Interviewer: The target is a CBS domain containing protein from Pseudoalteromonas, with this sequence: MTKTIADLMTRNVLSIDLDNSMLDLHQMMKDHNVRHIPVLENGCFYGMVTQKSVLAKTMYLLDKYGVNALQRREKQVPVSELVDKDVVFANQTMPLTDAARFFLNNRHGCLPIVDDENQLLGIVTSSDFVRLSLTLLEG

The starting design is an 85-residue minibinder: DTFRALEKIKKLIEFLIEFVDDPEMRRFVEAIHQRVVFIFKNGSYDKEDLKDIRKAFEKLKKEYPDHDFTDFFEFLLKILKKLAD

The two are predicted to dock like this:
Amino acid sequence: MTKTIADLMTRNVLSIDLDNSMLDLHQMMKDHNVRHIPVLENGCFYGMVTQKSVLAKTMYLLDKYGVNALQRREKQVPVSELVDKDVVFANQTMPLTDAARFFLNNRHGCLPIVDDENQLLGIVTSSDFVRLSLTLLEG
Amino acid sequence: DTFRALEKIKKLIEFLIEFVDDPEMRRFVEAIHQRVVFIFKNGSYDKEDLKDIRKAFEKLKKEYPDHDFTDFFEFLLKILKKLAD
Repeated sequence: MTKTIADLMTRNVLSIDLDNSMLDLHQMMKDHNVRHIPVLENGCFYGMVTQKSVLAKTMYLLDKYGVNALQRREKQVPVSELVDKDVVFANQTMPLTDAARFFLNNRHGCLPIVDDENQLLGIVTSSDFVRLSLTLLEG
Repeated sequence: DTFRALEKIKKLIEFLIEFVDDPEMRRFVEAIHQRVVFIFKNGSYDKEDLKDIRKAFEKLKKEYPDHDFTDFFEFLLKILKKLAD
């Protein structure tokens, strides 16, 4: 009866490499309507980028270089300048109660699920818990 | 100058629309966008237009005080305040 994060996580995870550009990242977020994207280095989990960090860098580029240069400058900004390496992540055996407590304090956050070899196994979001709650209430 | 600052605002609004998933916030931001686009289409604006745009973002900041976009609204407001002289 006890469920773990492995039972809830999304396994077919959208990710981006450190060597990709901010423009690649921006397009991926737009095309897939996602707020958080795991970043990989040589196939291993490295960190996270968020729409917040993309918007913050956009404000910087606009202020420094103006509107006409924005797209060109986004091509020149590597994902490594946007990535947050200081992120909470978990293994797939994390109890769902621990994950739920994380999301109580991180309402729109994303929890990457990583194995002992730093392979990205999946992600969990607060929306996954909303979906679980709906299933339980309806079932 | 004023139109260059409005260009920055228009581009930032377009970025914001791409990332807003709250339907009420999206409708509000889109209404502001339409107003800015109208200014560019007409090639003119008055100080009341700038005040209305500024007040709209002040309202968004007030209604969504701890949102991920708070710093973004503050940045937009700084640009708009410079235009108000």

None of these binders has been made or tested, so every structure and binding effect is a prediction.

What happens with E18Y/D21W?

Designer: Binder E18, in helix 1, hydrogen-bonds to target H26 and forms a salt bridge with K30, while binder D21, in the following loop, pairs with target R35. The mutant ranks worse, so the starting design remains the parent sequence. No reliable bound arrangement emerges, which leaves the new contacts unknown. Bulky aromatics may be a poor trade for acids beside these basic residues.

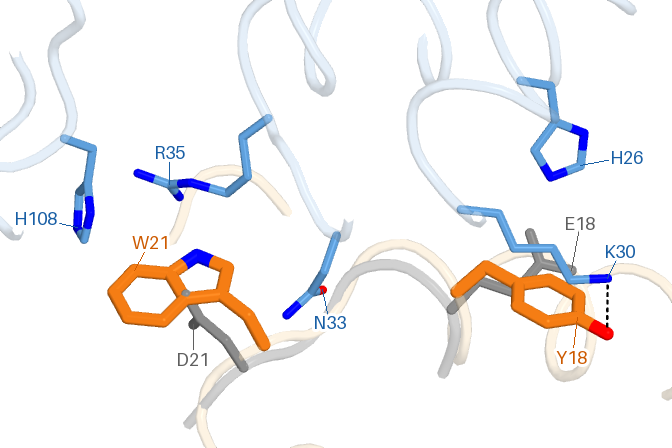
E18Y/D21W near target H26, K30, N33 and R35, with old side chains in gray, new ones in orange and target residues in blue. In every panel, a dashed line is a polar contact in that particular model; the description keeps to bonds found in a majority of the models.

Interviewer: What about M25L?

Designer: Binder M25, in helix 2, has no lasting contact with the target. The predicted effect is neutral, and the parent sequence stands. Leucine makes no steady contact either, though binder F15 loses target T58 and binder F75 loses target D63.

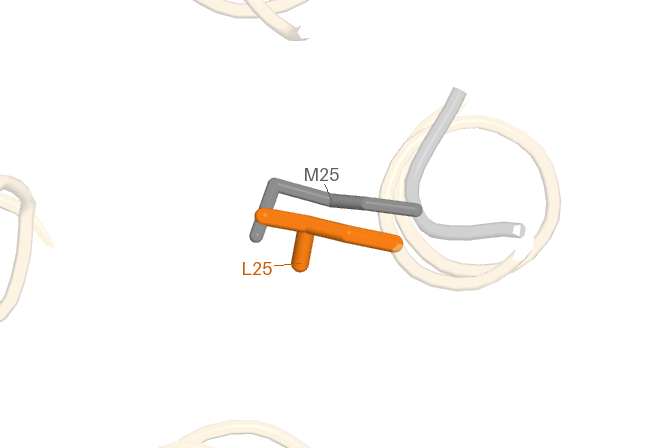
M25L, with no target residue near enough to show.

Interviewer: And F19W/V20E/F72S?

Designer: Binder F19, in helix 1, rests against target M29, Q51 and L55. The binder's loop residue V20 has no regular partner, and its F72, in helix 4, lies on target L55 and M59. The modelled interaction gets stronger, and this becomes the parent sequence.

W19 now meets target H26, Q51, V54 and L55, E20 stays free, and S72 only grazes L55 and M59. Binder L16 takes up contact with target L55 as binder F15 lets it go, and binder E18 loses its hydrogen bond to target H26. The larger indole may cover this patch better, but the substitutions cannot be credited separately.

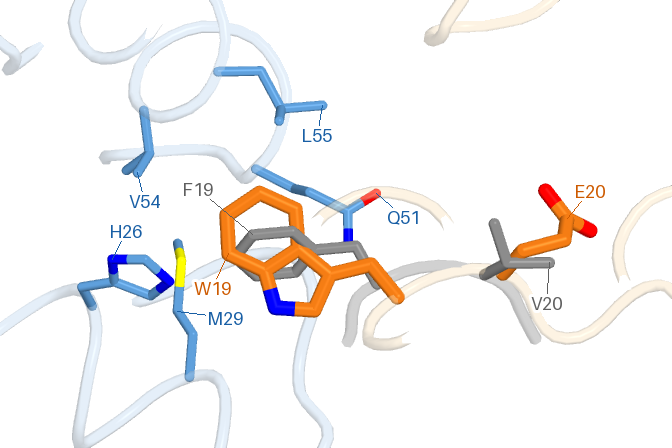
F19W/V20E with target H26, M29, Q51, V54 and L55.

Interviewer: How does F15I/D21A fare?

Designer: Binder F15, in helix 1, touches target H26, T58 and L70, and binder D21 still pairs with target R35. This mutant ranks better, and both substitutions carry forward. I15 keeps only H26, A21 gives up the salt bridge, and binder W19 gains target M29. A smaller residue at 15 may let the tryptophan, one helical turn away, settle in, although A21 could contribute too.

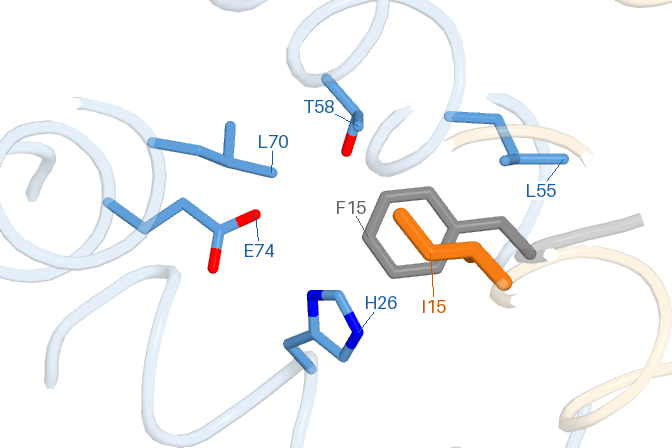
F15I with target H26, L55, T58 and L70.

Interviewer: What does the charge reversal E7R do?

Designer: Binder E7, in helix 1, just brushes target V67. The ranking is essentially unchanged, so glutamate stays. Arginine brushes the same valine, suggesting that charge matters little at this edge.

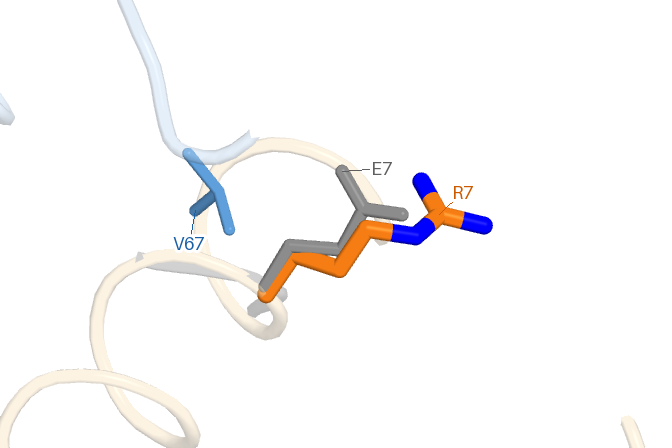
E7R beside target V67.

Interviewer: And F69L?

Designer: Binder F69, in helix 4, sits against target L55. The predicted effect is negative, so phenylalanine is retained. Leucine only skims target Q51 and L55. Binder L12 gains target L62, but binder L16 and F75 lose target L55 and D63, respectively. Leucine probably lacks the reach to fill the ring's place.

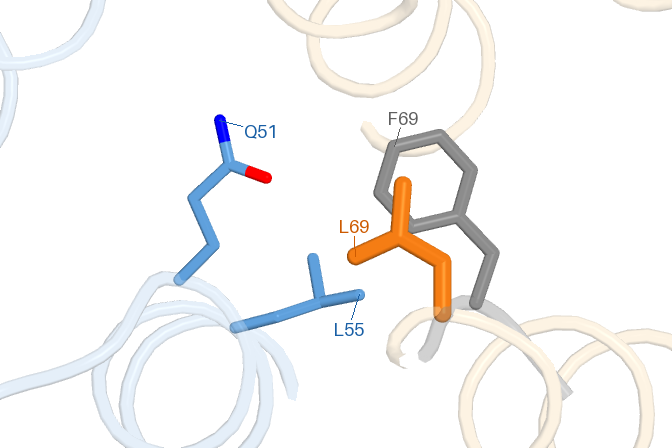
F69L with target Q51 and L55.

Interviewer: What comes of L77M?

Designer: Binder L77 is in helix 4 and makes no consistent target contact. The modelled interaction gets stronger, and M77 joins the parent sequence. Methionine also stays off the target. Elsewhere, binder E18 and W19 gain backbone hydrogen bonds to target N33, and binder L12 reaches target L62, while E18 loses its salt bridge to target K30. A change in the binder's own packing may reposition helix 1.

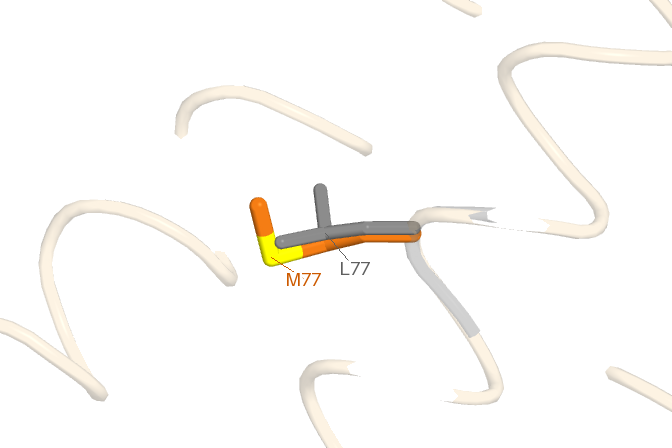
L77M, with no target residue within drawing distance.

Interviewer: How about E18S/W19F/D66N?

Designer: Binder E18 leans on target K30, and binder W19 spans target H26, M29, K30, Q51, V54 and L55. Both have backbone hydrogen bonds to target N33. Binder D66, in a loop, forms a salt bridge with target R107. The mutant ranks about level with the parent sequence and is not adopted.

S18 still touches K30, and F19 keeps most of tryptophan's partners, including a backbone hydrogen bond to Q51. The N33 bonds and R107 bridge disappear, as do the polar links from binder K8 to target D63. Preserved aromatic packing may matter more than these contacts, unless opposing effects cancel.

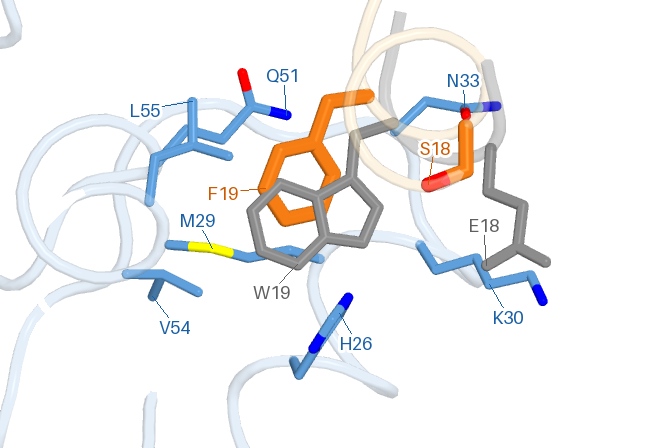
E18S/W19F with target H26, M29, K30, N33, Q51, V54 and L55.

Interviewer: What is predicted for L16A/D66E/D71E?

Designer: Binder L16, in helix 1, presses on target L55, and binder D66 pairs with target R107. Binder D71, in helix 4, lightly touches target K52 and M59. The modelled interaction gets much weaker, and the mutant is dropped.

E66 keeps the R107 bridge and E71 adds one to K52, but A16 no longer reaches L55, and the backbone bonds to target N33 vanish. Lost hydrophobic packing at 16 is a plausible cause, though it is not isolated here.

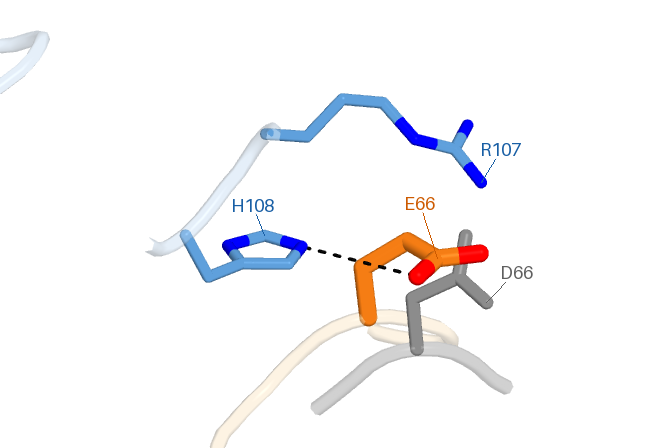
D66E with target R107 and H108.

Interviewer: And H67P?

Designer: Binder H67, in the loop before helix 4, makes glancing contact with target R35. The predicted effect is strongly negative, so histidine stays. Proline grazes target K52, and binder D66 picks up R35, while binder K8, L12 and E18 lose links to target D63, L62 and N33, respectively. Proline restricts the backbone and has no amide hydrogen, so it may reshape the loop and shift the whole binder.

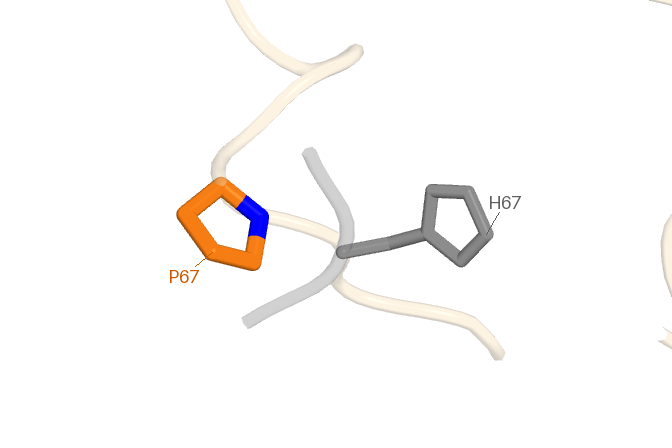
H67P, with the old binder laid onto the new pose and no target residue close enough to show.

Interviewer: Does D52N change anything?

Designer: Binder D52, in helix 3, has no stable target partner. The mutant ranks about the same, leaving the parent sequence in place. Asparagine finds no partner either, consistent with a charge that plays little part in the interface.

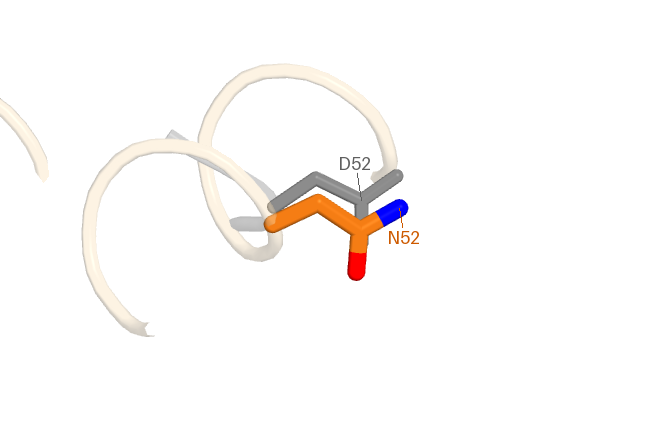
D52N, with no target residue nearby to draw.

Interviewer: What about D71I?

Designer: Binder D71 sits at the fringe of target K52 and M59. This one ranks worse and is set aside. Isoleucine nestles against target K52, A56 and M59, and binder S72 gains target L55, but binder W19 loses its backbone hydrogen bond to target Q51. The extra packing may come at the expense of the fit around W19, or of a helpful negative charge near K52.

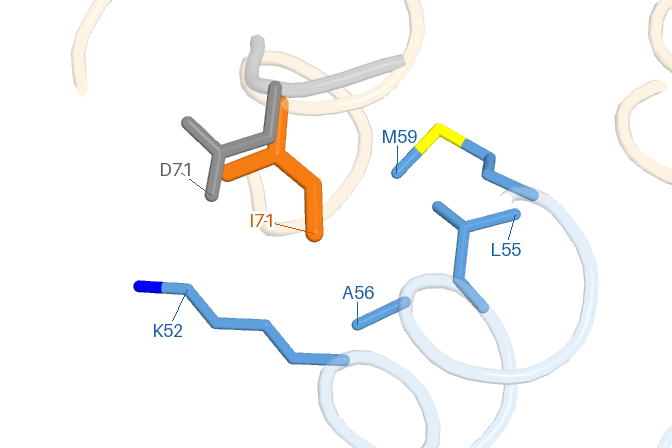
D71I with target K52, L55, A56 and M59.

Interviewer: How does I15Y/D66N/S72I compare?

Designer: Binder I15 touches target H26, binder D66 pairs with target R107, and binder S72 hardly reaches target L55 and M59. The mutant ranks far worse, and the parent sequence is kept.

Y15 covers target H26, L55 and T58, I72 lies against L55 and M59, and N66 loses the bridge. Binder K11, L16 and E18 lose links to target V67, L55 and N33, respectively. Since D66N also appears in a neutral mutant, the likelier explanation is that the larger residues crowd L16 away from L55.

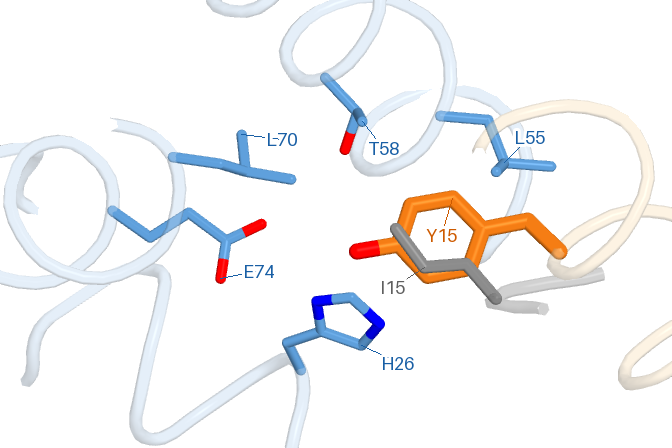
I15Y with target H26, L55, T58 and L70.

Interviewer: What does M25L do in the current parent sequence?

Designer: Binder M25 still has no lasting target contact. This time the predicted effect is positive, and L25 is carried forward. Leucine stays off the target, while binder D68 trades a salt bridge with target R35 for contact with target Q51. Binder K8 loses its hydrogen bond to target D63, and binder L12 leaves target L62. These shifts don't clearly explain the gain, but the substitution's effect appears to depend on the surrounding sequence.

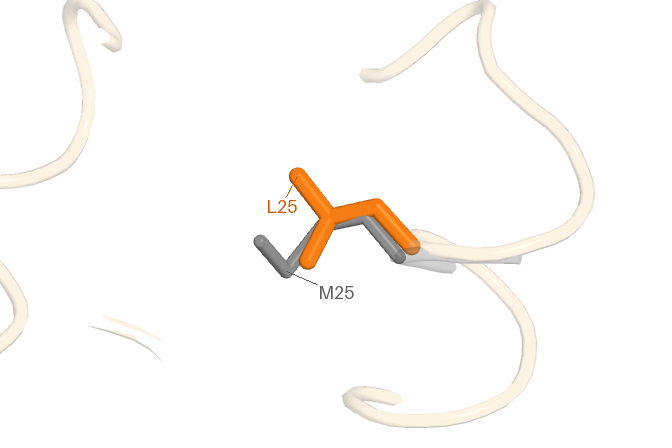
M25L in the current parent sequence, with no target residue close enough to draw.

Interviewer: And E20D/F69W?

Designer: Binder E20 now forms a salt bridge with target R35, and binder F69 rests on target L55. The modelled interaction gets weaker, so neither substitution is kept. The shorter D20 only grazes target N33 and R35, while W69 hydrogen-bonds to target Q51 instead of covering L55. Binder D68 switches from Q51 back to R35. Either the shortened acid or the enlarged ring could be responsible.

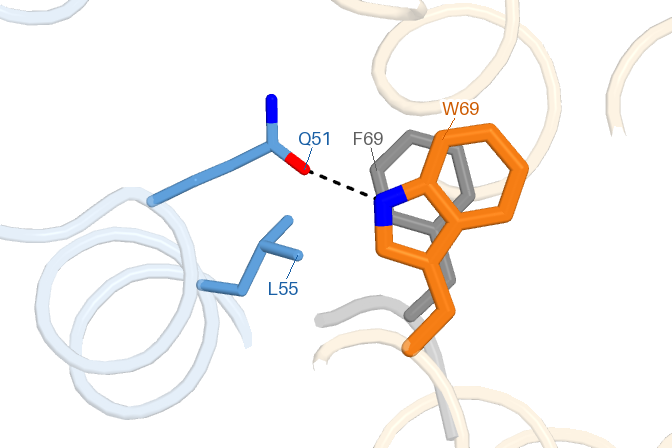
F69W with target Q51 and L55.

Interviewer: What happens with F69I?

Designer: Binder F69 again starts against target L55. The predicted effect is large and negative, and phenylalanine stays. Isoleucine makes no steady target contact. Binder D68 loses target Q51 and K52, and binder E18 loses its backbone bond to target N33, although helix 1 gains contacts with target T58, L62 and V67. Together with the leucine and tryptophan mutants, this suggests that position 69 needs phenylalanine's shape as well as its hydrophobicity.

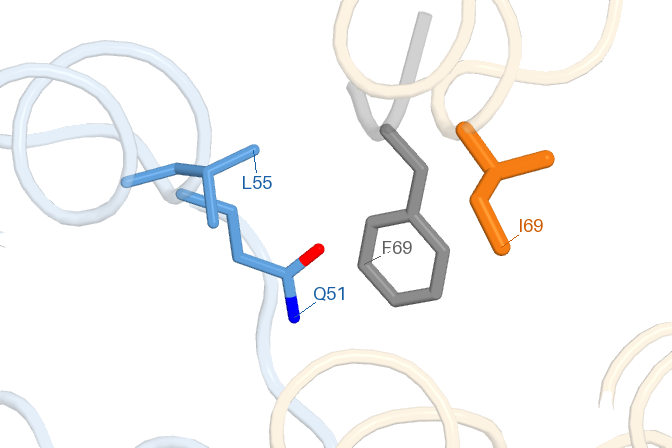
F69I with target Q51 and L55.

Interviewer: Which design comes out best overall?

Designer: The one carrying F15I/F19W/V20E/D21A/M25L/F72S/L77M. It ranks far better than the start, and its interface is predicted with confidence. Its sequence is: DTFRALEKIKKLIEILIEWEADPELRRFVEAIHQRVVFIFKNGSYDKEDLKDIRKAFEKLKKEYPDHDFTDSFEFLMKILKKLAD

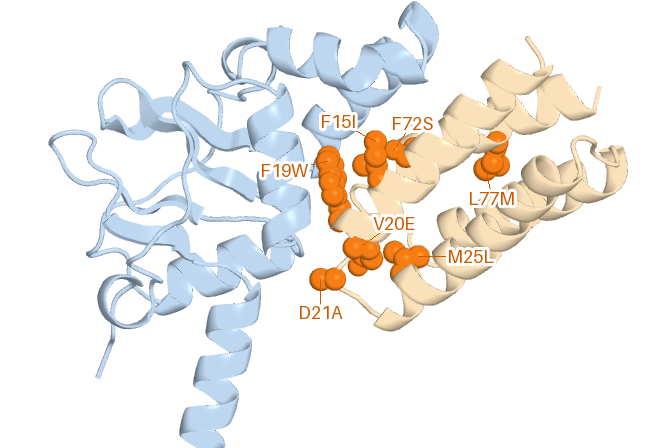
The whole final complex, with the target in pale blue, the binder in pale orange and side chains that differ from the start as orange spheres.

Interviewer: What does this target want from a binder?

Designer: The predictions favor well-fitted hydrophobic packing around target L55, supplied by binder helices 1 and 4. That means an aromatic at 19, reaching toward target H26, M29, Q51 and V54, phenylalanine at 69 and probably leucine at 16. Binder L12 and F75 cover target M59, and binder K11 lies along target V67 and L70. Smaller residues appear preferable at binder 15 and 72, though that evidence comes only from combined substitutions.

Around this core, the best design pairs binder K8 with target D63, binder E18 with target K30, and binder E20 and H67 with target R35, with backbone hydrogen bonds to target N33. Individual salt bridges seem more negotiable than the core. Away from the interface, the predictions favor binder M77 and, in this background, L25.

They disfavor replacing binder F69, proline at 67, isoleucine at 71 and large aromatics at 18 and 21 together. Added contacts seem to bring no benefit when they disturb the fit of binder L16, W19 or F69.